# Tuning a Minibinder Against an ArsR Family Regulator

The target is an ArsR family transcriptional regulator from *Serinibacter salmoneus*, possibly only one domain of the full protein. Proteins of this family typically bind DNA and switch genes on or off. No laboratory binding data enter this lesson: every structure and every effect is a computer prediction.

Target sequence: MVVCVDDETGIAQAAELFKVLGSPGRLSLLILIDRAPTTVSALVETTGLSQPLVSQYLRTLRQAGLVEADRQGRSVLYRVVDTHVTHVVADALDHVREGHAHHETVSTPEGDPR

The binder is a 66-residue minibinder, and its two long helices supply the interface.

Starting binder sequence: MSLSDYSLEELIEAYETGAKDLAKTIRAYRKYGSSGPSRKFYEELIEEMIEFLAQLAELIKEKENQ

Co-folded model of the target and the binder:
């Protein structure tokens, strides 16, 4: 057990959030929804994953408070709720792309930016 | 929409569809090679699909025993 840090509940909740994001399927859906609100059908078509699996991923993302379902007539649109989380995801993607380019360009290893 | 709300027939259909997803994903994994930068992505996605199929199989067993 690590030493108490005053906000143990918040740390536990943040750790759970990162576990939700640590799935390539769920992360891929979150990125697609972040580009534009979208339907289950569009996600199925784009990812090639079946509707039951896409629906399960969306349920997990919604329970984590990352996306919400917005009824638009007969369609249900999923959209991102929390711009703080999408900024974290964007920064992580930028980081790995810098590291990936670093490995491909034979450059000195880059430390983690602040 | 929880999987526990699916009928037995719907669970069997979801299993069949999920198995097709898995087969397609394995083919994509083989196509891009085990040494490509996408290797880890496909390996983890395959693991998640296997877990999903296991969940469906368990629910099918439960509904058959009712």
């Amino acid at each position: 057990m690590v030493v108490c840090v005053d906000d143990e509940t918040g740390i536990a909740q943040a750790a759970e959030l990162f576990k939700v994001l640590g799935s390539p399927g769920r992360l891929s859906l979150l990125i697609l929804i972040d580009r534009a609100p979208t339907t289950v059908s569009a996600l199925v078509e784009t990812t090639g994953l079946s509707q039951p699996l896409v629906s399960q991923y969306l349920r997990t993302l919604r329970q984590a408070g990352l996306v919400e379902a917005d009824r638009q007539g007969r369609s249900v649109l999923y959209r991102v709720v929390d711009t703080h989380v999408t900024h974290v995801v964007a920064d992580a993607l930028d980081h790995v792309r810098e590291g990936h380019a670093h490995h491909e360009t034979v450059s000195t290893p880059e430390g983690d930016p602040r | 929409m929880s999987l526990s709300d699916y009928s037995l027939e719907e669970l069997i259909e979801a299993y069949e569809t999920g198995a097709k997803d898995l087969a397609k994903t394995i083919r994509a994994y083989r196509k891009y090679g085990s040494s490509g930068p996408s290797r880890k992505f496909y390996e983890e996605l395959i693991e998640e699909m296997i877990e999903f199929l296991a969940q469906l199989a368990e629910l099918i067993k439960e509904k058959e025993n009712q």

The site combines target helices with the loops beside them. It offers greasy surface at Pro24, Leu49, Pro52 and Leu53, and polar partners at Ser23, Ser50, Gln56 and Tyr57. In the starting model, binder helix 1 places Ala14 against Pro52, while Asp21 hydrogen-bonds to both the side chain and the backbone of Ser50. On helix 2, Phe41 and Glu44 lie against Pro24, Leu45 against Leu49, and Met49 against Leu53. Glu48 hydrogen-bonds to Ser23 and Tyr57, and Phe52 covers Pro52, Leu53 and Gln56.

Each step below swaps one or more binder residues in the best design so far, called the template. A swap is kept only if the predicted result improves. Try guessing each outcome before reading on.

## Step 1: S38L

Ser38 sits in the loop between the binder's helices and has no steady contact with the target. The swap replaces this small polar residue with a larger, greasy leucine.

In the S38L variant, the bond with the target is predicted to be weaker than in the template, which stays unchanged. The model finds no placement it trusts, so any new contacts are unknown. A likely reason is that an exposed greasy side chain gains little where no target surface is in reach.

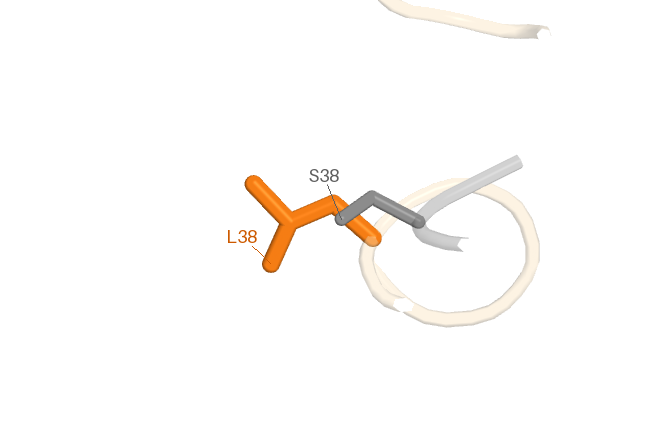
Close-up of S38L laid onto the earlier design's pose, with the old side chain gray, the new one orange and the target's residues blue, though none is close enough to be drawn. The close-ups each come from a single predicted structure, whose polar contacts are dashed; the discussion ignores those that don't recur across predictions.

## Step 2: L3M, E44K and F52L

Three swaps arrive together. Leu3, in the leading loop, only grazes Gln56. Glu44 rests against Pro24, and Phe52 covers Pro52, Leu53 and Gln56.

The predicted classification of the trio is affinity-reducing, and the template stands. With no reliable pose, the new contacts can't be read. Losing the broad aromatic ring of Phe52 may contribute, but the three effects can't be separated.

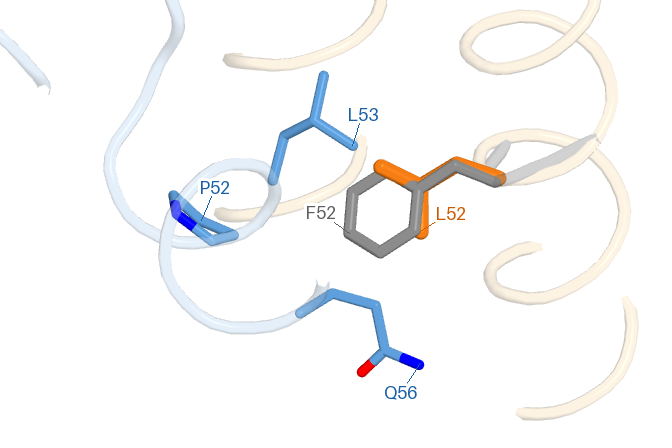
Close-up of F52L laid onto the earlier design's pose, with target residues Pro52, Leu53 and Gln56.

## Step 3: T17K and F41L

Thr17, on helix 1, touches Ser50. Phe41, on helix 2, lies against Pro24. The swaps bring in a long, charged lysine and a smaller, non-aromatic leucine.

With T17K and F41L, binding is predicted to weaken, so neither is kept. The modelled position is too uncertain to show what replaces the old contacts. Leucine offers Pro24 less surface than phenylalanine does, which may matter, but lysine could equally be at fault.

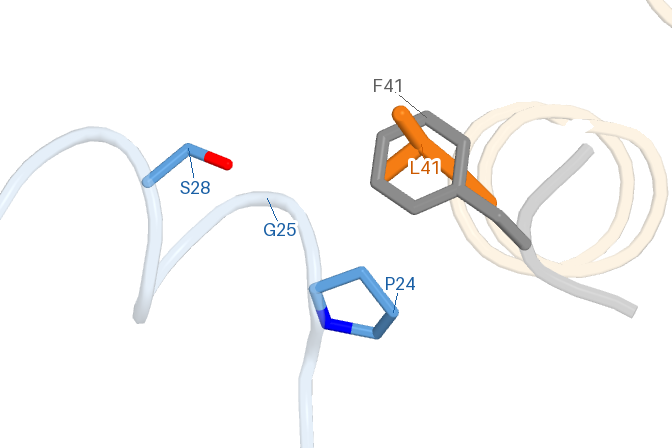
Close-up of F41L, with target residues Pro24, Gly25 and Ser28.

## Step 4: S4E and M49I

Ser4, in the leading loop, has no steady target contact. Met49, on helix 2, packs against Leu53. One swap adds a negative charge; the other trades a flexible greasy side chain for a branched one.

After S4E and M49I, the binder is expected to show a gain in affinity over the template, and both swaps carry forward. Ile49 still packs against Leu53, Glu4 has no steady contact, and the whole binder shifts its position. Isoleucine's stiffer side chain may suit Leu53, though the shift makes credit hard to assign.

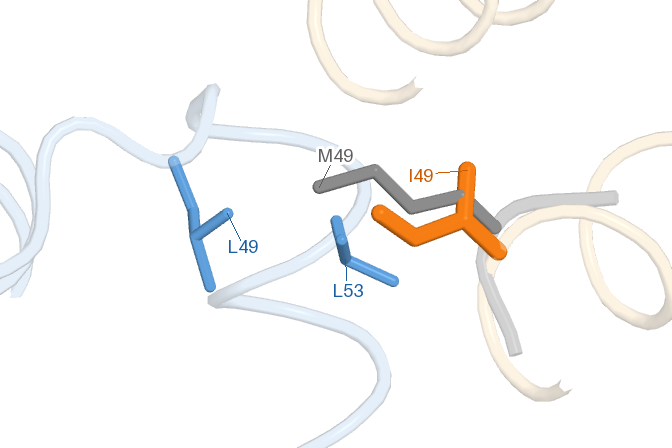
Close-up of M49I, with target residues Leu49 and Leu53.

## Step 5: T17Q and K40A

In the new template, Thr17 merely brushes Ser50 and Pro52. Lys40, on helix 2, has no steady target contact. The swaps lengthen the first side chain and trim the second.

In the T17Q and K40A variant, the bond with the target is predicted to be much stronger than in the template, and both swaps are kept. Gln17 now packs against Pro52, and Asp21 gains packing against Leu53. Glutamine's extra length probably helps it reach Pro52, but the share owed to Ala40 is unknown.

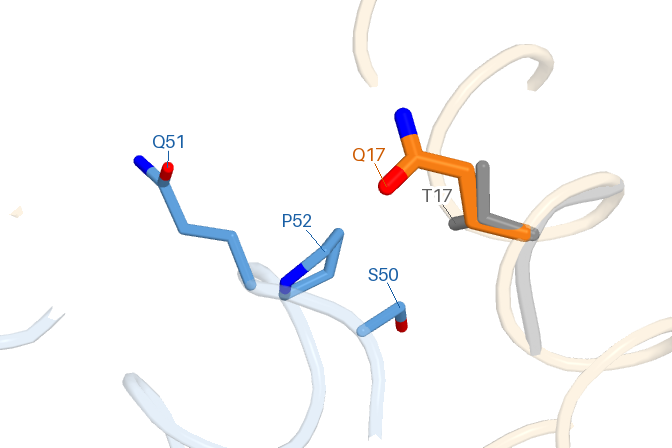
Close-up of T17Q, with target residues Ser50, Gln51 and Pro52.

## Step 6: D21N and E48R

Both residues are acidic and both hydrogen-bond to the target. Asp21 bonds to Ser50's side chain and backbone and packs against Leu49, Ser50 and Leu53. Glu48 bonds to Ser23 and Tyr57 and touches Ser23 and Pro24. The swaps remove one negative charge and reverse the other.

The pair's predicted classification is strongly affinity-reducing, and the template holds. No dependable pose emerges. Arginine's size and opposite charge probably fit poorly in Glu48's place, but the contribution of D21N is hidden.

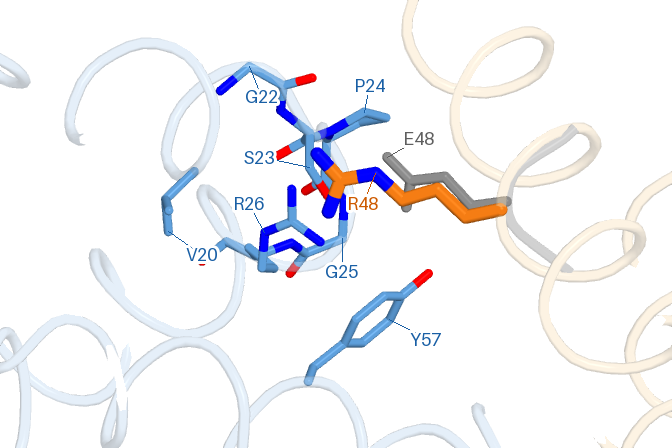
Close-up of E48R laid onto the earlier design's pose, with target residues including Ser23, Pro24, Gly25 and Tyr57.

## Step 7: E48D and I49H

These neighbors on helix 2 do different jobs: Glu48 hydrogen-bonds to Ser23 and Tyr57, and Ile49 packs against Leu53. Aspartate keeps the charge on a shorter side chain, while histidine replaces a greasy group with a more polar ring.

With E48D and I49H, binding is predicted to weaken greatly, and both are dropped. The model can't place this variant with confidence. Aspartate's shorter reach and histidine's polarity are both plausible causes.

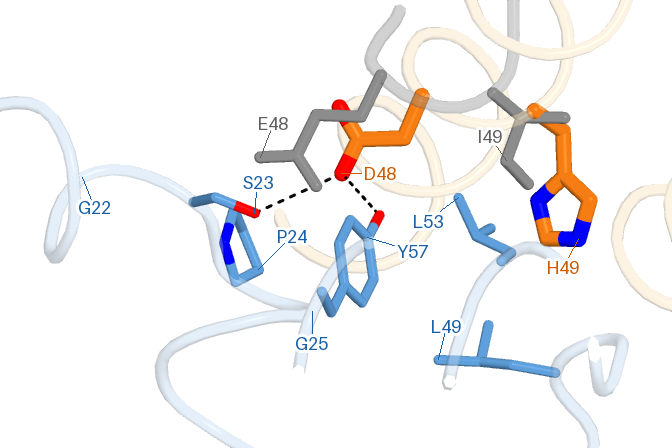
Close-up of E48D and I49H, with target residues including Ser23, Pro24, Leu53 and Tyr57.

## Step 8: L3A and L45M

Leu3 grazes Gln56 and Arg59 from the loop. Leu45, on helix 2, lightly touches Pro24, Gly25 and Tyr57. The swaps shrink the first and make the second more flexible.

After L3A and L45M, the binder is expected to show a loss in affinity relative to the template, which remains in place. Ala3 has no steady contact, yet Met45 packs against Pro24, Gly25 and Leu49, more firmly than leucine did. The contacts alone don't explain this result.

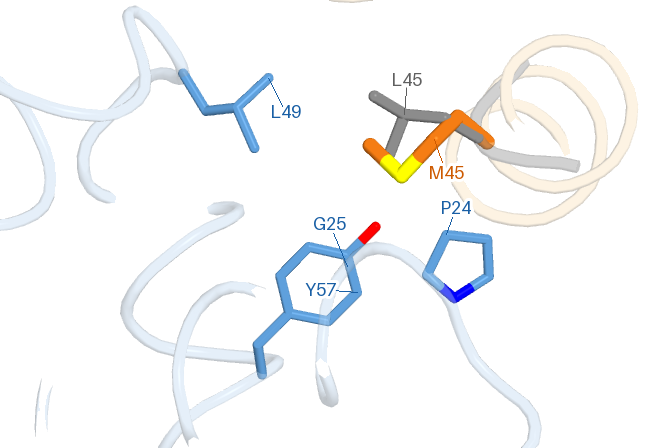
Close-up of L45M, with target residues Pro24, Gly25, Leu49 and Tyr57.

## Step 9: Q17V and D21H

Both swaps fall on helix 1. Gln17 packs against Pro52, and Asp21 holds Ser50 through hydrogen bonds while also touching Leu49 and Leu53. Valine is shorter and greasy; histidine lacks aspartate's negative charge.

In the Q17V and D21H variant, the bond with the target is predicted to be far weaker than in the template, so neither swap is kept. The new arrangement can't be modelled reliably. Losing aspartate's charge beside Ser50 is one likely cause, with valine's shorter reach another.

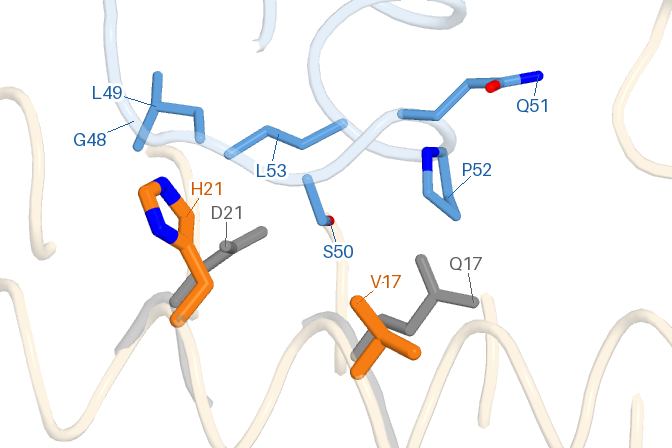
Close-up of Q17V and D21H laid onto the earlier design's pose, with target residues including Leu49, Ser50, Pro52 and Leu53.

## Step 10: Q17N and E48T

Gln17 again starts out packed against Pro52, and Glu48 bonded to Ser23 and Tyr57. Asparagine is a shorter relative of glutamine, and threonine is shorter than glutamate and uncharged.

The predicted classification is strongly affinity-reducing, and the template is unchanged. Again, no pose is firm enough to interpret. Both replacements are shorter, so lost reach is a reasonable inference, though not one that can be pinned to either position.

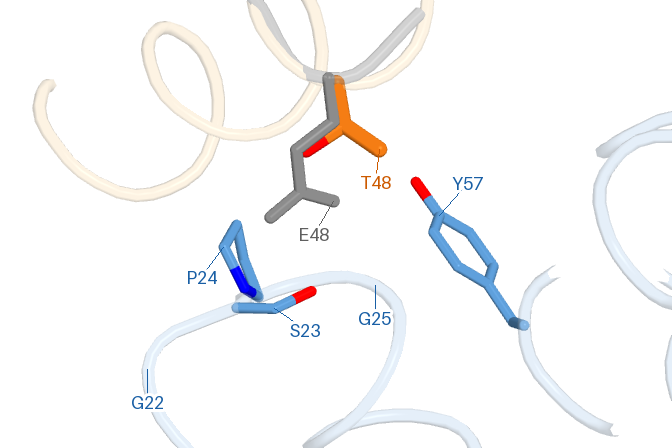
Close-up of E48T laid onto the earlier design's pose, with target residues including Ser23, Pro24, Gly25 and Tyr57.

## Step 11: Q17E, E44N and I49A

Gln17 packs against Pro52, Glu44 against Pro24, and Ile49 against Leu53. The swaps add a charge, remove another, and cut a greasy side chain down to a stub.

With Q17E, E44N and I49A, binding is predicted to weaken severely, and none is carried forward. The variant's placement is unreliable. Alanine offers Leu53 much less greasy surface, which may account for part of the loss, but three changes at once blur the picture.

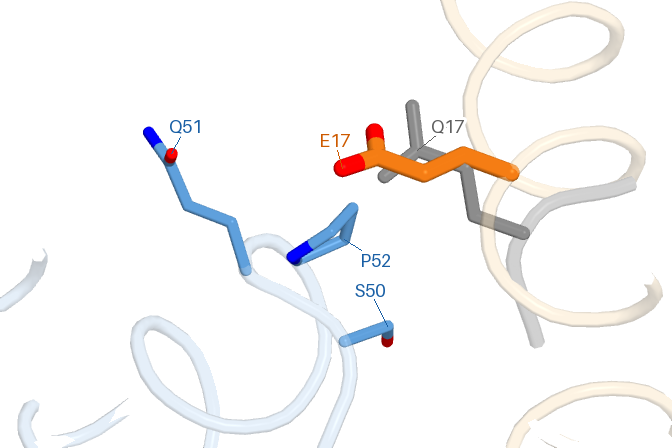
Close-up of Q17E, with target residues Ser50, Gln51 and Pro52.

## Step 12: E44G

This swap stands alone. Glu44 packs against Pro24 from helix 2, and glycine removes its side chain altogether. Glycine also tends to loosen helices.

After E44G, the binder is expected to show a gain in affinity over the template, and Gly44 is kept. It only grazes Pro24. Nearby, Glu48 gives up its packing on Pro24 but gains a hydrogen bond to the backbone of Gly25. A charged side chain probably gained little from greasy Pro24, so its removal costs little.

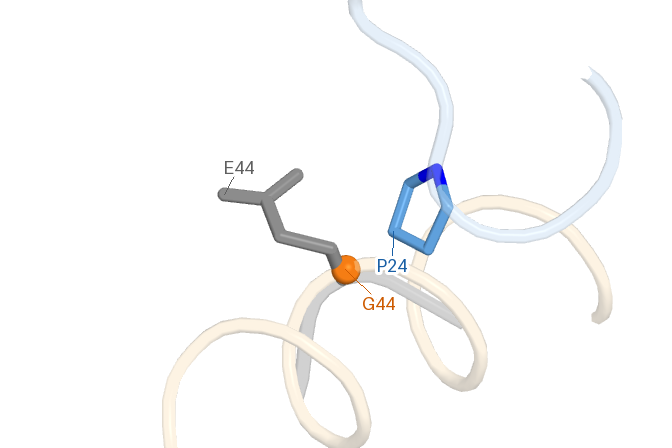
Close-up of E44G, with target residue Pro24.

## Step 13: D21K and E48M

Asp21 keeps its hydrogen bonds to Ser50 and its packing on Leu49, Ser50 and Leu53. Glu48 now bonds to Ser23, Tyr57 and the backbone of Gly25. Lysine reverses the first charge, and methionine erases the second.

In the D21K and E48M variant, the bond with the target is predicted to be far weaker than in the template, which stays. No trustworthy pose is available. Methionine can't replace glutamate's hydrogen bonds, a likely part of the problem, while lysine's share is unresolved.

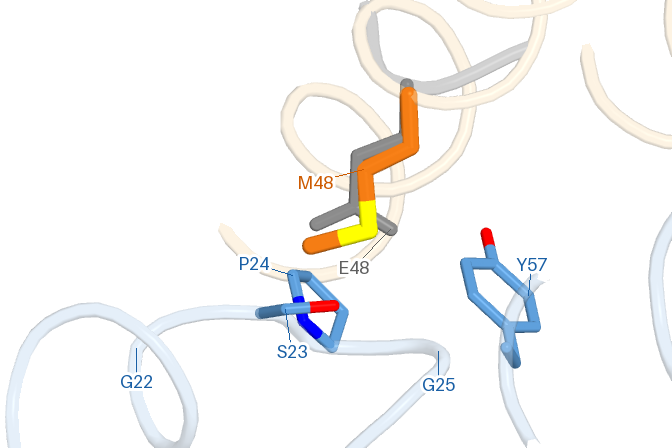
Close-up of E48M laid onto the earlier design's pose, with target residues including Ser23, Pro24, Gly25 and Tyr57.

## Step 14: S2P, L3P and G18V

Ser2 and Leu3 lie in the leading loop, where Ser2 brushes Arg59 and Leu3 brushes Gln56 and Arg59. Gly18, on helix 1, lightly touches Ser50. The swaps bring two rigid prolines and a small greasy valine.

The trio's predicted classification is affinity-enhancing, and all three join the template. Pro2 packs against Arg59, Pro3 keeps its light touches, and Val18 grazes Ser50, Pro52 and Leu53. Elsewhere, Glu4 forms a salt bridge with Arg59, and Leu45 packs against Tyr57. The prolines may steady the loop near Arg59, but no single swap can claim the gain.

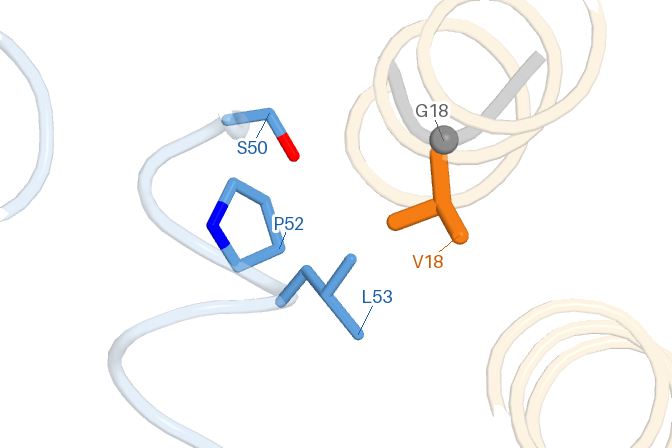
Close-up of G18V, with target residues Ser50, Pro52 and Leu53.

## Step 15: I49K and F52H

Ile49 packs against Leu53, and Phe52 covers Pro52, Leu53 and Gln56. Lysine brings a charge to the first position, and histidine a smaller, more polar ring to the second.

With I49K and F52H, binding is predicted to weaken greatly, and the template is retained. The model offers no clear placement. Both swaps put more polar groups beside greasy Leu53, a probable mismatch.

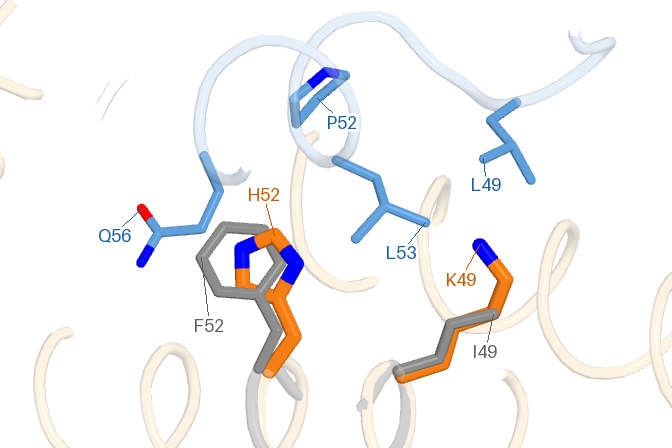
Close-up of I49K and F52H laid onto the earlier design's pose, with target residues Leu49, Pro52, Leu53 and Gln56.

## Step 16: E4L and I49Y

Glu4 now holds a salt bridge with Arg59, while Ile49 packs against Leu53. Leucine removes the charge, and tyrosine puts a bulky ring in isoleucine's place.

After E4L and I49Y, the binder is expected to show a large loss in affinity relative to the template, so both are set aside. Leu4 has no steady contact. Tyr49 still meets Leu53, and Leu45 gains Pro24, but Pro2 loses its packing on Arg59 and Asp21 its packing on Leu49 and Leu53. The lost salt bridge is a likely factor, perhaps alongside tyrosine's bulk.

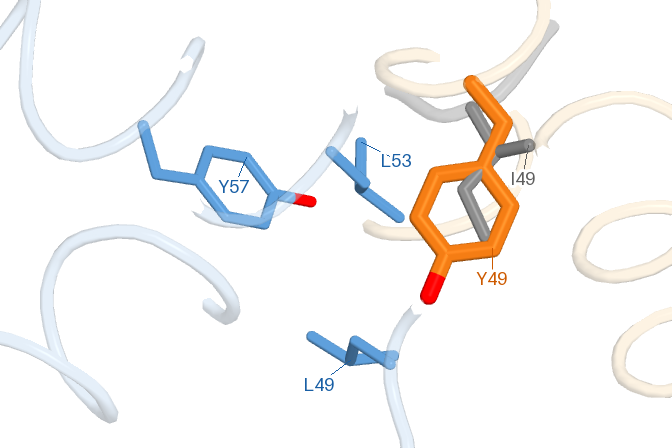
Close-up of I49Y, with target residues Leu49, Leu53 and Tyr57.

## Step 17: K24Q

Lys24, on helix 1, hydrogen-bonds to the backbone of Gly48. Glutamine is shorter and uncharged, but can also hydrogen-bond.

In the K24Q variant, the bond with the target is predicted to be about as strong as in the template, which keeps Lys24. Gln24 makes the same hydrogen bond to Gly48's backbone. The positive charge therefore seems to matter little here.

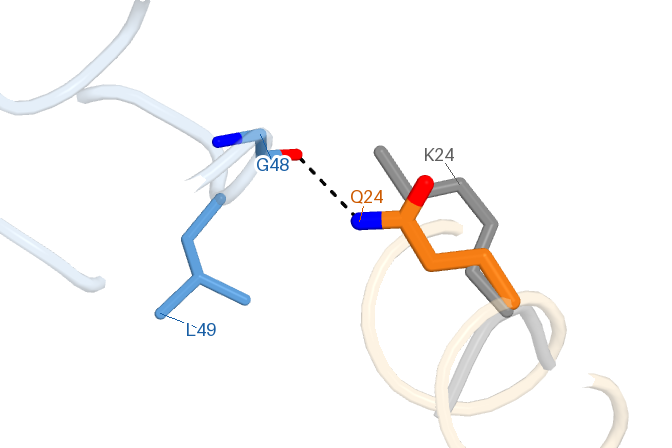
Close-up of K24Q, with target residues Gly48 and Leu49.

## Step 18: V18T, F41D and F52Y

Val18 grazes Ser50, Pro52 and Leu53; Phe41 packs against Pro24; Phe52 covers Pro52, Leu53 and Gln56. Each swap adds polarity, most sharply the charged aspartate.

The predicted classification is strongly affinity-reducing, and no swap is adopted. The pose is too uncertain to yield contacts. A charge facing greasy Pro24 is a plausible culprit, but the other two swaps may share the blame.

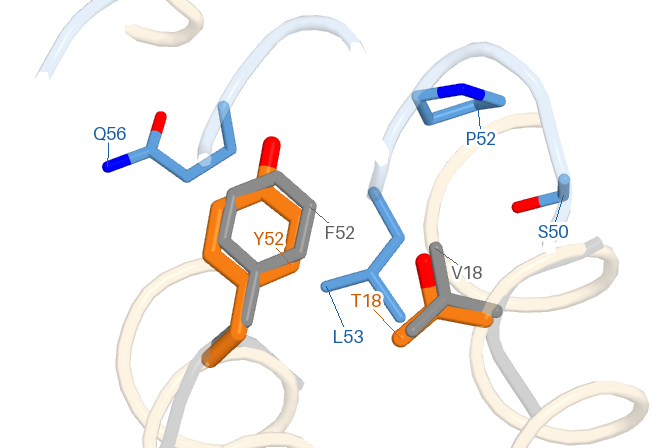
Close-up of V18T and F52Y, with target residues Ser50, Pro52, Leu53 and Gln56.

## The finished design

The best design overall is the template from step 14. It carries S2P, L3P, S4E, T17Q, G18V, K40A, E44G and M49I, and is predicted to bind far better than the starting binder.

Final binder sequence: MPPEDYSLEELIEAYEQVAKDLAKTIRAYRKYGSSGPSRAFYEGLIEEIIEFLAQLAELIKEKENQ

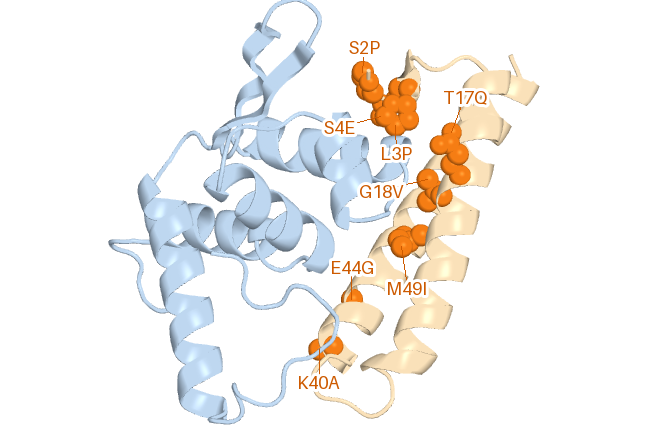
The whole final complex, with the target pale blue, the binder pale orange, and the side chains that differ from the start shown as orange spheres.

## What this target wants from a binder

The predictions favor a greasy helix 2 with one well-placed acid. Position 49 does best with isoleucine against Leu53; histidine, alanine, lysine and tyrosine all appear in losing combinations. Phenylalanine is favored at 41, facing Pro24, and at 52, over Pro52, Leu53 and Gln56, although every replacement there came with other swaps. Leucine at 45 is a tentative choice, since methionine was tested only alongside L3A.

Glutamate at 48 and aspartate at 21 look like the polar anchors, the first bonding to Ser23, Tyr57 and Gly25's backbone, the second to Ser50. Every variant that changes either one is predicted to be far worse, but each also carries another swap, so the evidence is strong rather than clean.

At 17, glutamine's length and lack of charge seem to suit Pro52. At 24, lysine and glutamine serve equally well. In the leading loop, an acid at 4 can pair with Arg59, and prolines at 2 and 3 accompany that contact.

The predictions advise against charge beside Pro24 or Leu53, against altering the two acidic anchors, and against adding greasy bulk at 38, where no target surface is near. The removal of Glu44's side chain, tested alone, adds a final lesson: a contact is not always worth keeping.